Engineer: The target is the phosphonate C-P lyase system protein PhnG from Chloroflexales: MLTLSHILSCSPPHLVCELADQVLACYDQHAIRFISGPRYVLVQLRMRDGVAETLFNAGEILVTETRLELNGQFGFGMVIGRDPDHATALAILDAALRMPGDPHADLRPKIAALGHQLGTAYERRFAAAAATRVDFETF

The starting nanobody, numbered sequentially along its chain, is: EVQLVESGGGLVQPGRSLTLSCAASGFTFRNVYMGWYRQAPGKQRELVAAILNEYTNYADSVKGRFTISRDNAKNSIYLQMNSLRPEDTALYYCAASRRFSPETYWGQGTQVTVSS

In silico complex, binder last:
């Protein structure tokens, strides 16, 4: 149950940048107009207590964000950490998917494939951690 | 510093071929948008061909006649121009910009003249 934006922000940056390259190849290099960024921003992390469902401040996270227009269409990208190219690639893909008539509809199955890879990576990490866990209370 | 040096221009007869070269220095060649633009007397500069990694883009007027290519080891791009016509006469510029950047670097240009 991953959104396209979540998949792209969590996927390997070079794969996301390659998807953005495919989009850019359809346009003149001057089709991008930066509105703001890429820039580093601290955003407040708010979390929900699972029992009381109360929001609280858990700290701050450094993100990179980019706002741009691609051929006149607004796009926004934000990723955790310092990664201007990843954030900009996200903004390009966001703009492409917002275009009237959906001329970049072929991106959707490609992004879904990244989401499948992401879910598989989580499953492998979880399985590896479980296999190496030590239970002190059993001894 | 970024530098672009074009070469290979000249006077050629219609129907013949010519290869332009652009040597680039001052940046890593990966993830750089590069291309050829041309400007005929009294006209605005127009895109001829561009390349980003494996993707190419051509102006309609040159499709099938011109081929852009790239040699990362030599930090160079080339424009193979076949079946040249008098209307291809122009000053040809090499251009480069880093992917995802608004800044464009230009060469000084090389003249191509197609005439009998």
């Amino acid at each position: 149950m991953l959104t396209l934006s979540h998949i792209l922000s969590c996927s390997p940056p070079h794969l996301v940048c390659e998807l953005a390259d495919q989009v850019l190849a359809c346009y003149d290099q001057h089709a991008i107009r930066f509105i703001s960024g890429p820039r580093y921003v601290l955003v407040q992390l708010r979390m929900r207590d699972g029992v009381a469902e109360t929001l609280f401040n858990a700290g701050e996270i450094l993100v990179t964000e980019t706002r741009l227009e691609l051929n006149g269409q607004f796009g926004f990208g934000m990723v955790i950490g310092r990664d201007p190219d990843h954030a900009t690639a996200l903004a390009i893909l966001d703009a492409a998917l917002r275009m009237p008539g959906d001329p970049h509809a072929d991106l959707r199955p490609k992004i879904a494939a990244l989401g499948h890879q992401l879910g598989t990576a989580y499953e492998r990490r979880f399985a590896a951690a479980a296999a190496t866990r030590v239970d002190f209370e059993t001894f | 510093e970024v530098q672009l040096v074009e070469s290979g221009g000249g006077l050629v007869q219609p129907g013949r071929s010519l290869t332009l070269s652009c040597a680039a220095s001052g940046f890593t060649f990966r993830n750089v948008y590069m291309g050829w633009y041309r400007q005929a007397p009294g006209k605005q500069r127009e895109l001829v061909a561009a390349i980003l990694n494996e993707y190419t883009n051509y102006a309609d007027s040159v499709k099938g006649r011109f081929t852009i290519s790239r040699d990362n080891a030599k930090n160079s791009i080339y424009l193979q121009m076949n079946s040249l016509r008098p209307e291809d006469t122009a000053l040809y510029y090499c251009a480069a910009s880093r992917r995802f950047s608004p800044e464009t670097y230009w060469g000084q240009g090389t003249q191509v003249t197609v005439s009998s």

Analyst: All structures and effects here come from computed predictions of the interface, not from measurements.

Engineer: What do Y55D in CDR2 and F100I in CDR3 do together?

Analyst: Predicted binding is sharply reduced. In the parent sequence, Tyr55 lies against target Asp21 and Gln22, while Phe100 covers a largely nonpolar helical patch including target Leu24, Ala89 and Ile92. The candidate cannot be placed reliably. Charge repulsion near Asp21 and loss of the Phe100 ring are both plausible causes.

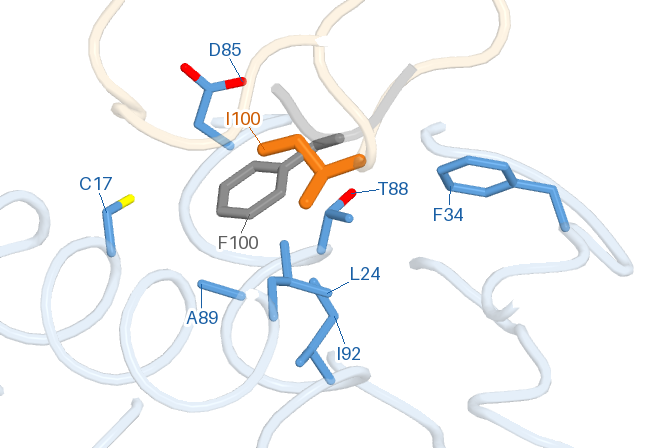
F100I, with the old side chain gray, the new one orange and target residues, including Leu24, Thr88 and Ile92, blue. Only one of the repeated predictions is pictured each time, with dashes for its possible hydrogen bonds; a bond that most other predictions lack is treated as absent in the text.

Engineer: What about Y33W in CDR1?

Analyst: Predicted binding is essentially unchanged. Tryptophan keeps the contact with target Gln29 but gives up tyrosine's hydrogen bond to the target Tyr27 backbone, while binder Ser97 gains packing against Gln29. Tyr33 stays.

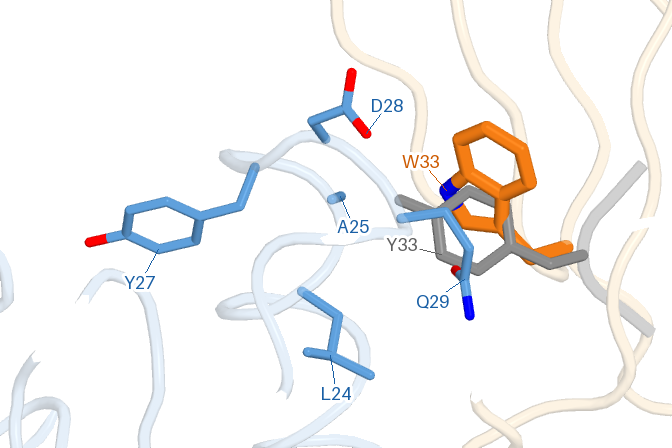
Y33W beside target Leu24, Tyr27 and Gln29.

Engineer: And a small residue there, Y33S?

Analyst: That is expected to hurt, and no dependable binding arrangement emerges. Serine is probably too short to reach the target Tyr27 backbone or cover Gln29 as an aromatic ring does.

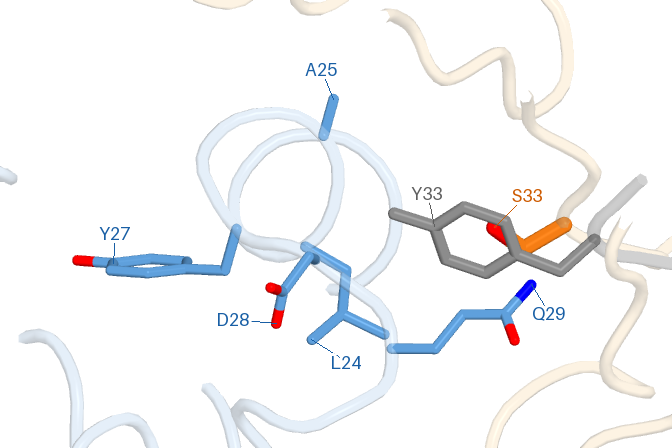
Y33S near target Tyr27, Asp28 and Gln29.

Engineer: How does Y33Q with Y55Q fare?

Analyst: It is computed to be strongly unfavorable. The rings that met target Gln29, Asp21 and Gln22 are gone, and the binder's placement becomes uncertain. Flexible, polar glutamines may cover these surfaces poorly, though neither substitution can be blamed individually.

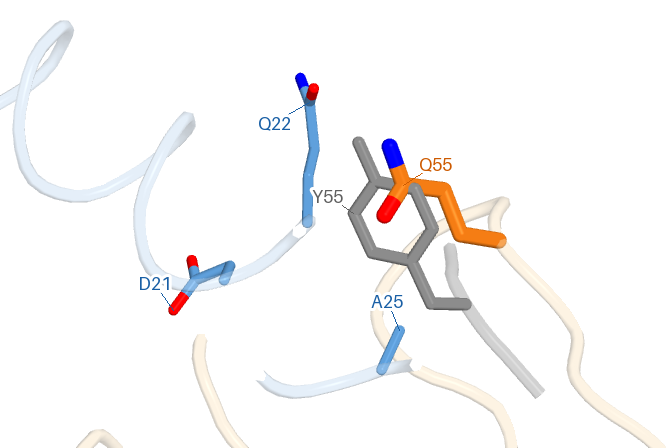
Y55Q with target Asp21, Gln22 and Ala25.

Engineer: What happens with L52I in CDR2?

Analyst: Predicted binding is improved. Leucine touches target Asp21, whereas isoleucine also reaches Ala25, so branching nearer the backbone may fit this helix better. Binder Tyr33 gains a backbone hydrogen bond to target Gln29, and binder Arg99 meets target Cys17. This candidate becomes the parent sequence.

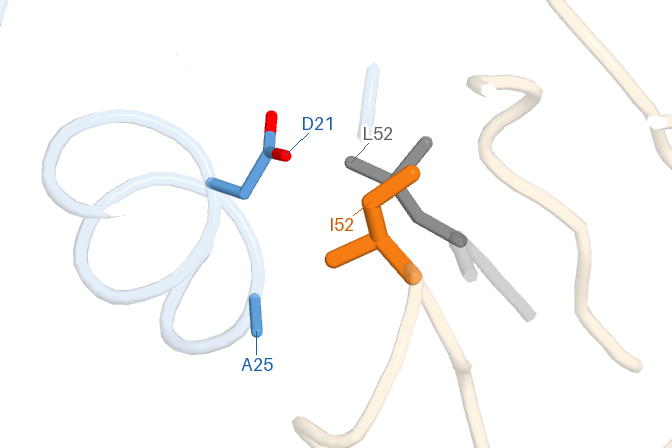
L52I alongside target Asp21 and Ala25.

Engineer: What about S97A and F100K, both in CDR3?

Analyst: Together they are expected to hurt badly, and the complex cannot be modelled with confidence. Ser97 only grazes target Gln29 in the parent sequence, while Phe100 makes extensive contact. A charged lysine facing target Leu24 and Ile92 is the likelier problem, although it is not isolated.

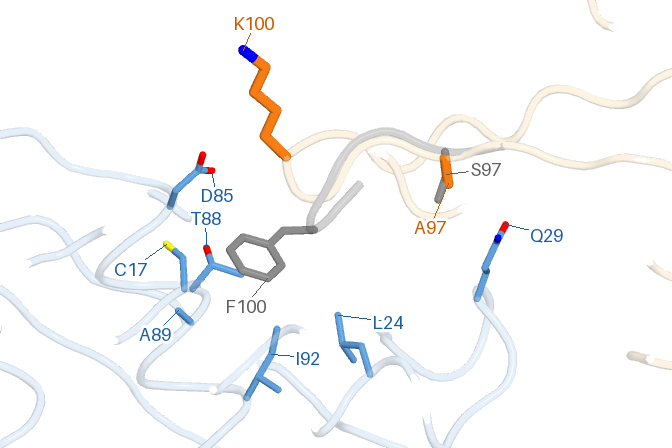
F100K and S97A laid onto the parent sequence's pose, with target Leu24, Gln29 and Ile92.

Engineer: What does removing a side chain with Y55G do?

Analyst: It reduces predicted binding. Tyrosine's contacts with target Asp21 and Gln22 give way to a faint touch on Ala25. Hydrogen bonds from binder Tyr37 to target Asp28 and binder Thr104 to target His30 also disappear, perhaps because a looser loop shifts the binder.

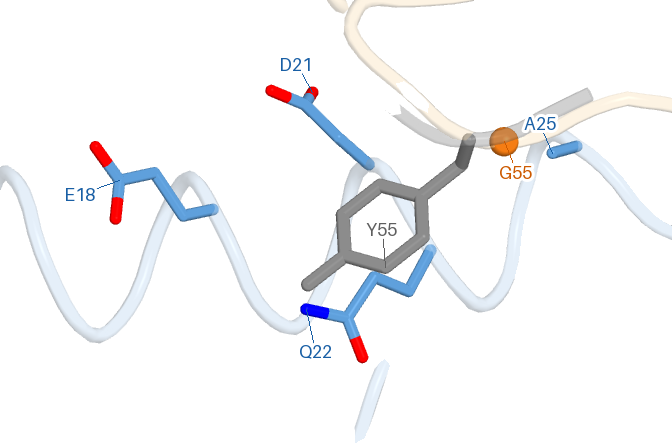
Y55G near target Asp21, Gln22 and Ala25.

Engineer: And I52L with Y55F?

Analyst: The pair is computed to be unfavorable. Phenylalanine keeps tyrosine's contacts and adds target Ala25, but position 52 loses Ala25, and the other contacts gained with isoleucine vanish. The reversion could explain the result, leaving the value of tyrosine's hydroxyl unclear.

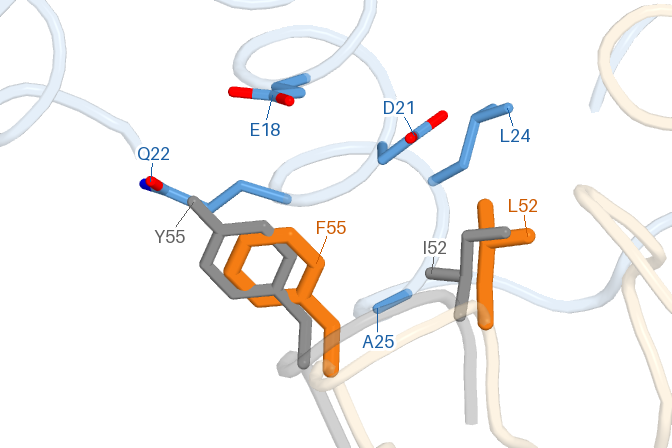
Y55F and I52L with target Asp21, Gln22 and Ala25.

Engineer: How about R30E with Y33W in CDR1?

Analyst: Predicted binding is greatly improved, making this the parent sequence. Trp33 rests against target Leu24 and Gln29 as tyrosine does, but hydrogen bonds to the Leu24 backbone instead of Gln29. Binder Ser97 gains packing against Gln29, while Thr104 loses its bond to target His30.

Neither residue at position 30 touches the target steadily. Since Y33W alone is neutral in the starting nanobody, the gain may depend on Ile52 or on an indirect effect of Glu30.

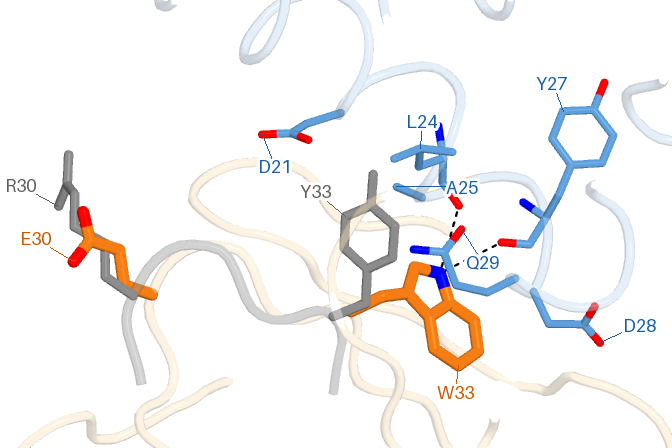
Y33W and R30E with target Leu24, Tyr27 and Gln29.

Engineer: Does M34L, next door, matter?

Analyst: It is computed to be about neutral. Neither side chain makes steady contact with the target, so Met34 stays.

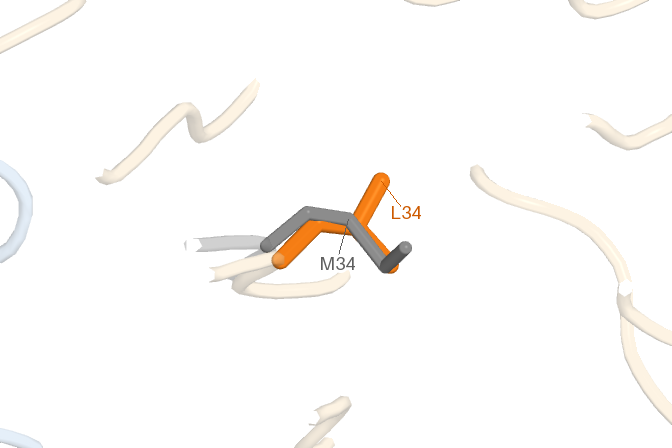
M34L, with no target residue close enough to draw.

Engineer: What about N57S in CDR2?

Analyst: Predicted binding stays about the same. Asparagine lies against target Ala25 and Cys26. Serine keeps Cys26 and exchanges the Ala25 packing for a hydrogen bond to its backbone, apparently an even trade. Asn57 is retained.

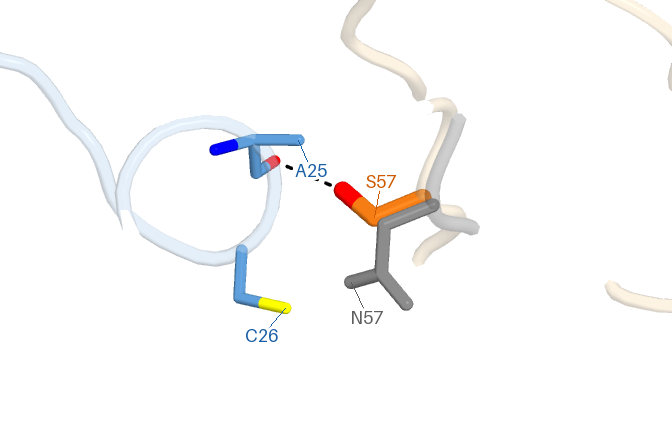
N57S beside target Ala25 and Cys26.

Engineer: And Y55A combined with T104Q in CDR3?

Analyst: This is expected to help, and both substitutions enter the parent sequence. Threonine only brushes target His30, whereas the longer glutamine hydrogen bonds to it and lies against both Gln29 and His30. Alanine, unlike glycine, preserves contact with target Asp21 and Gln22, suggesting a methyl group can suffice there. Contacts with target Cys17 and Ala20 are lost. Neither substitution can take sole credit.

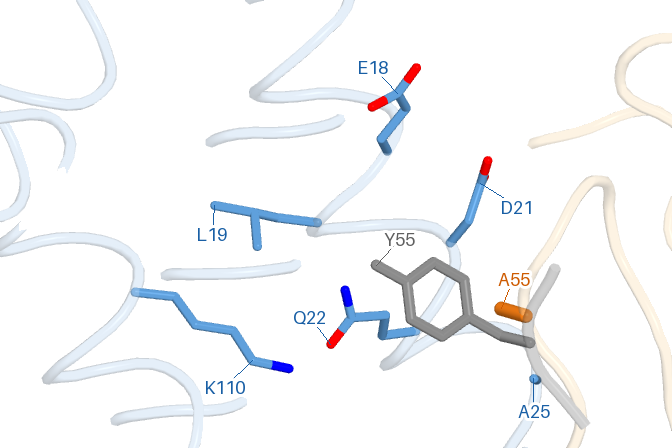
Y55A among target Asp21, Gln22 and Ala25.

Engineer: What does F100I do on its own?

Analyst: Predicted binding is reduced. Isoleucine retains target Asp85 and Thr88 and adds Pro84, but loses Leu24, Ala89 and Ile92. Although binder Arg99 picks up target Cys17 and Leu24, the patch seems to need the reach of a broad ring as well as its hydrophobicity.

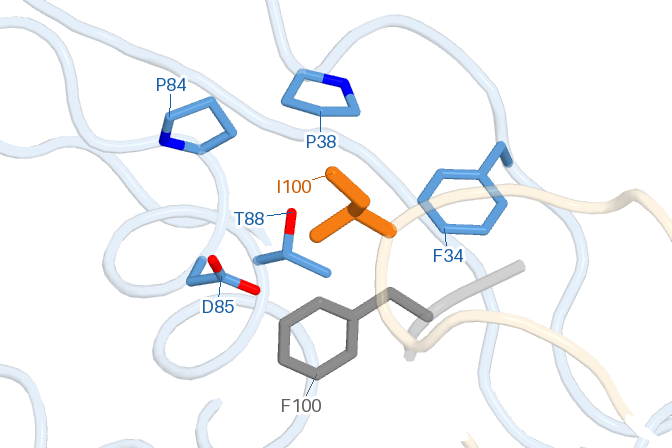
F100I with the old binder laid onto the new pose, near target Pro84, Asp85 and Thr88.

Engineer: How does N53H in CDR2 fare?

Analyst: It is computed to be highly unfavorable. Both residues hydrogen bond to target Asp21, and binder Phe100 even regains target Cys17, so the contacts do not explain the drop.

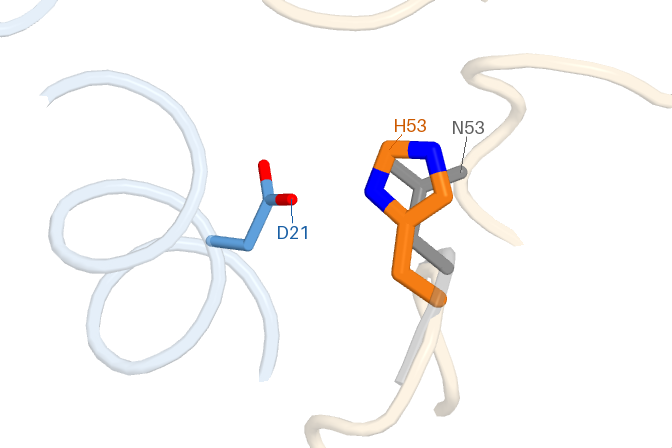
N53H next to target Asp21.

Engineer: What about A50L in CDR2 with P102A in CDR3?

Analyst: Predicted binding is greatly reduced. Position 50 still touches target Ala25, while position 102 exchanges glancing contacts around target His30 for Phe34. Despite some gains elsewhere, binder Trp33 loses its bond to target Leu24, and framework Tyr37 loses its hold on target Asp28. Bulky leucine may wedge the surfaces apart, or losing proline may loosen CDR3.

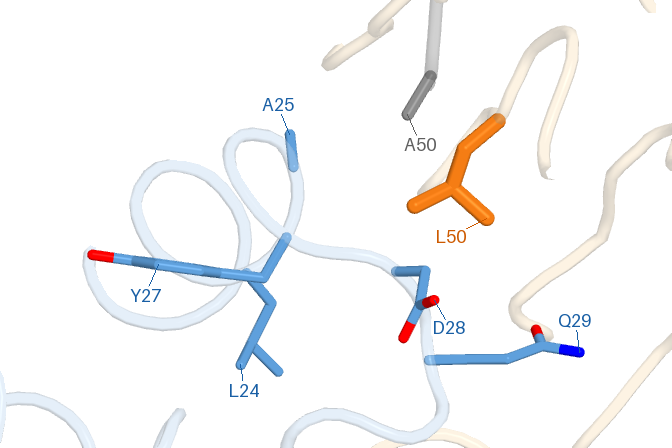
A50L near target Leu24, Ala25 and Asp28.

Engineer: And restoring two tyrosines with W33Y and A55Y?

Analyst: That is expected to hurt severely. Tyr33 bonds to the target Tyr27 backbone but lacks tryptophan's contacts with Leu24 and Gln29, and binder Ala50 loses target Ala25. Position 55 keeps the same partners, which points toward losing tryptophan as the cause without proving it.

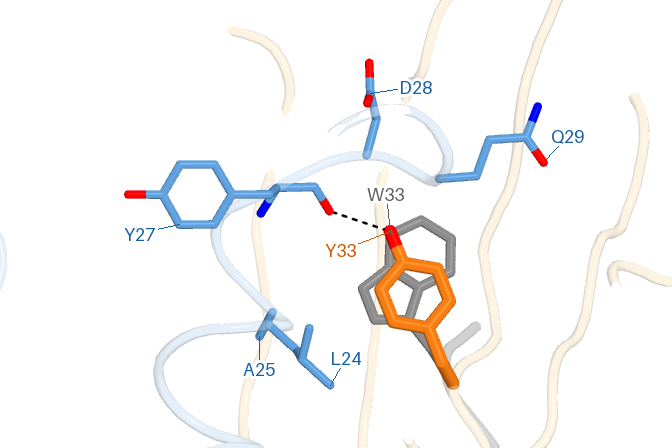
W33Y with target Leu24, Tyr27 and Gln29.

Engineer: Which candidate is best overall?

Analyst: The one carrying R30E, Y33W, L52I, Y55A and T104Q, with a confidently modelled interface and predicted binding far better than at the start: EVQLVESGGGLVQPGRSLTLSCAASGFTFENVWMGWYRQAPGKQRELVAAIINEATNYADSVKGRFTISRDNAKNSIYLQMNSLRPEDTALYYCAASRRFSPEQYWGQGTQVTVSS

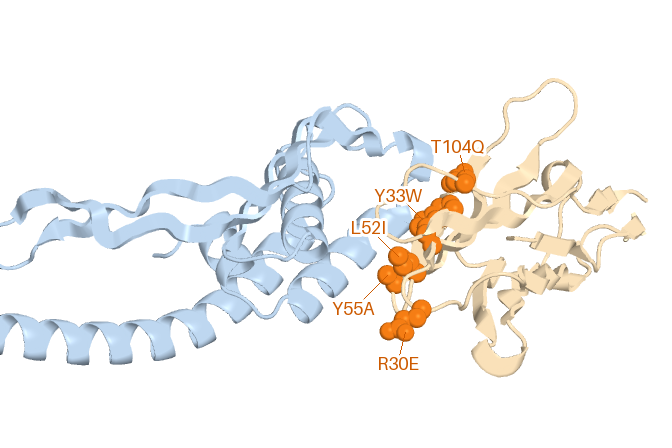
The whole final complex, with the target pale blue, the binder pale orange and side chains that differ from the start as orange spheres.

Engineer: What does this target want from a binder?

Analyst: The predictions favor two aromatic anchors: Phe100 on the patch around target Leu24, Ala89 and Ile92, and, in this sequence context, Trp33 against target Leu24 and Gln29. Along the target helix bearing Asp21 and Ala25, they favor branched Ile52, with alanines accommodated at 50 and 55. Polar binder residues complete the interface: Asn53 and positively charged Arg99 engage target Asp21, Tyr37 bonds to target Asp28, and Gln104 reaches target His30.

On the binder, the predictions argue against isoleucine at 100, serine at 33, glycine at 55 and histidine at 53. Lysine at 100, aspartate at 55, glutamines at 33 and 55, and leucine at 50 with alanine at 102 also look risky, though that evidence comes only from paired substitutions.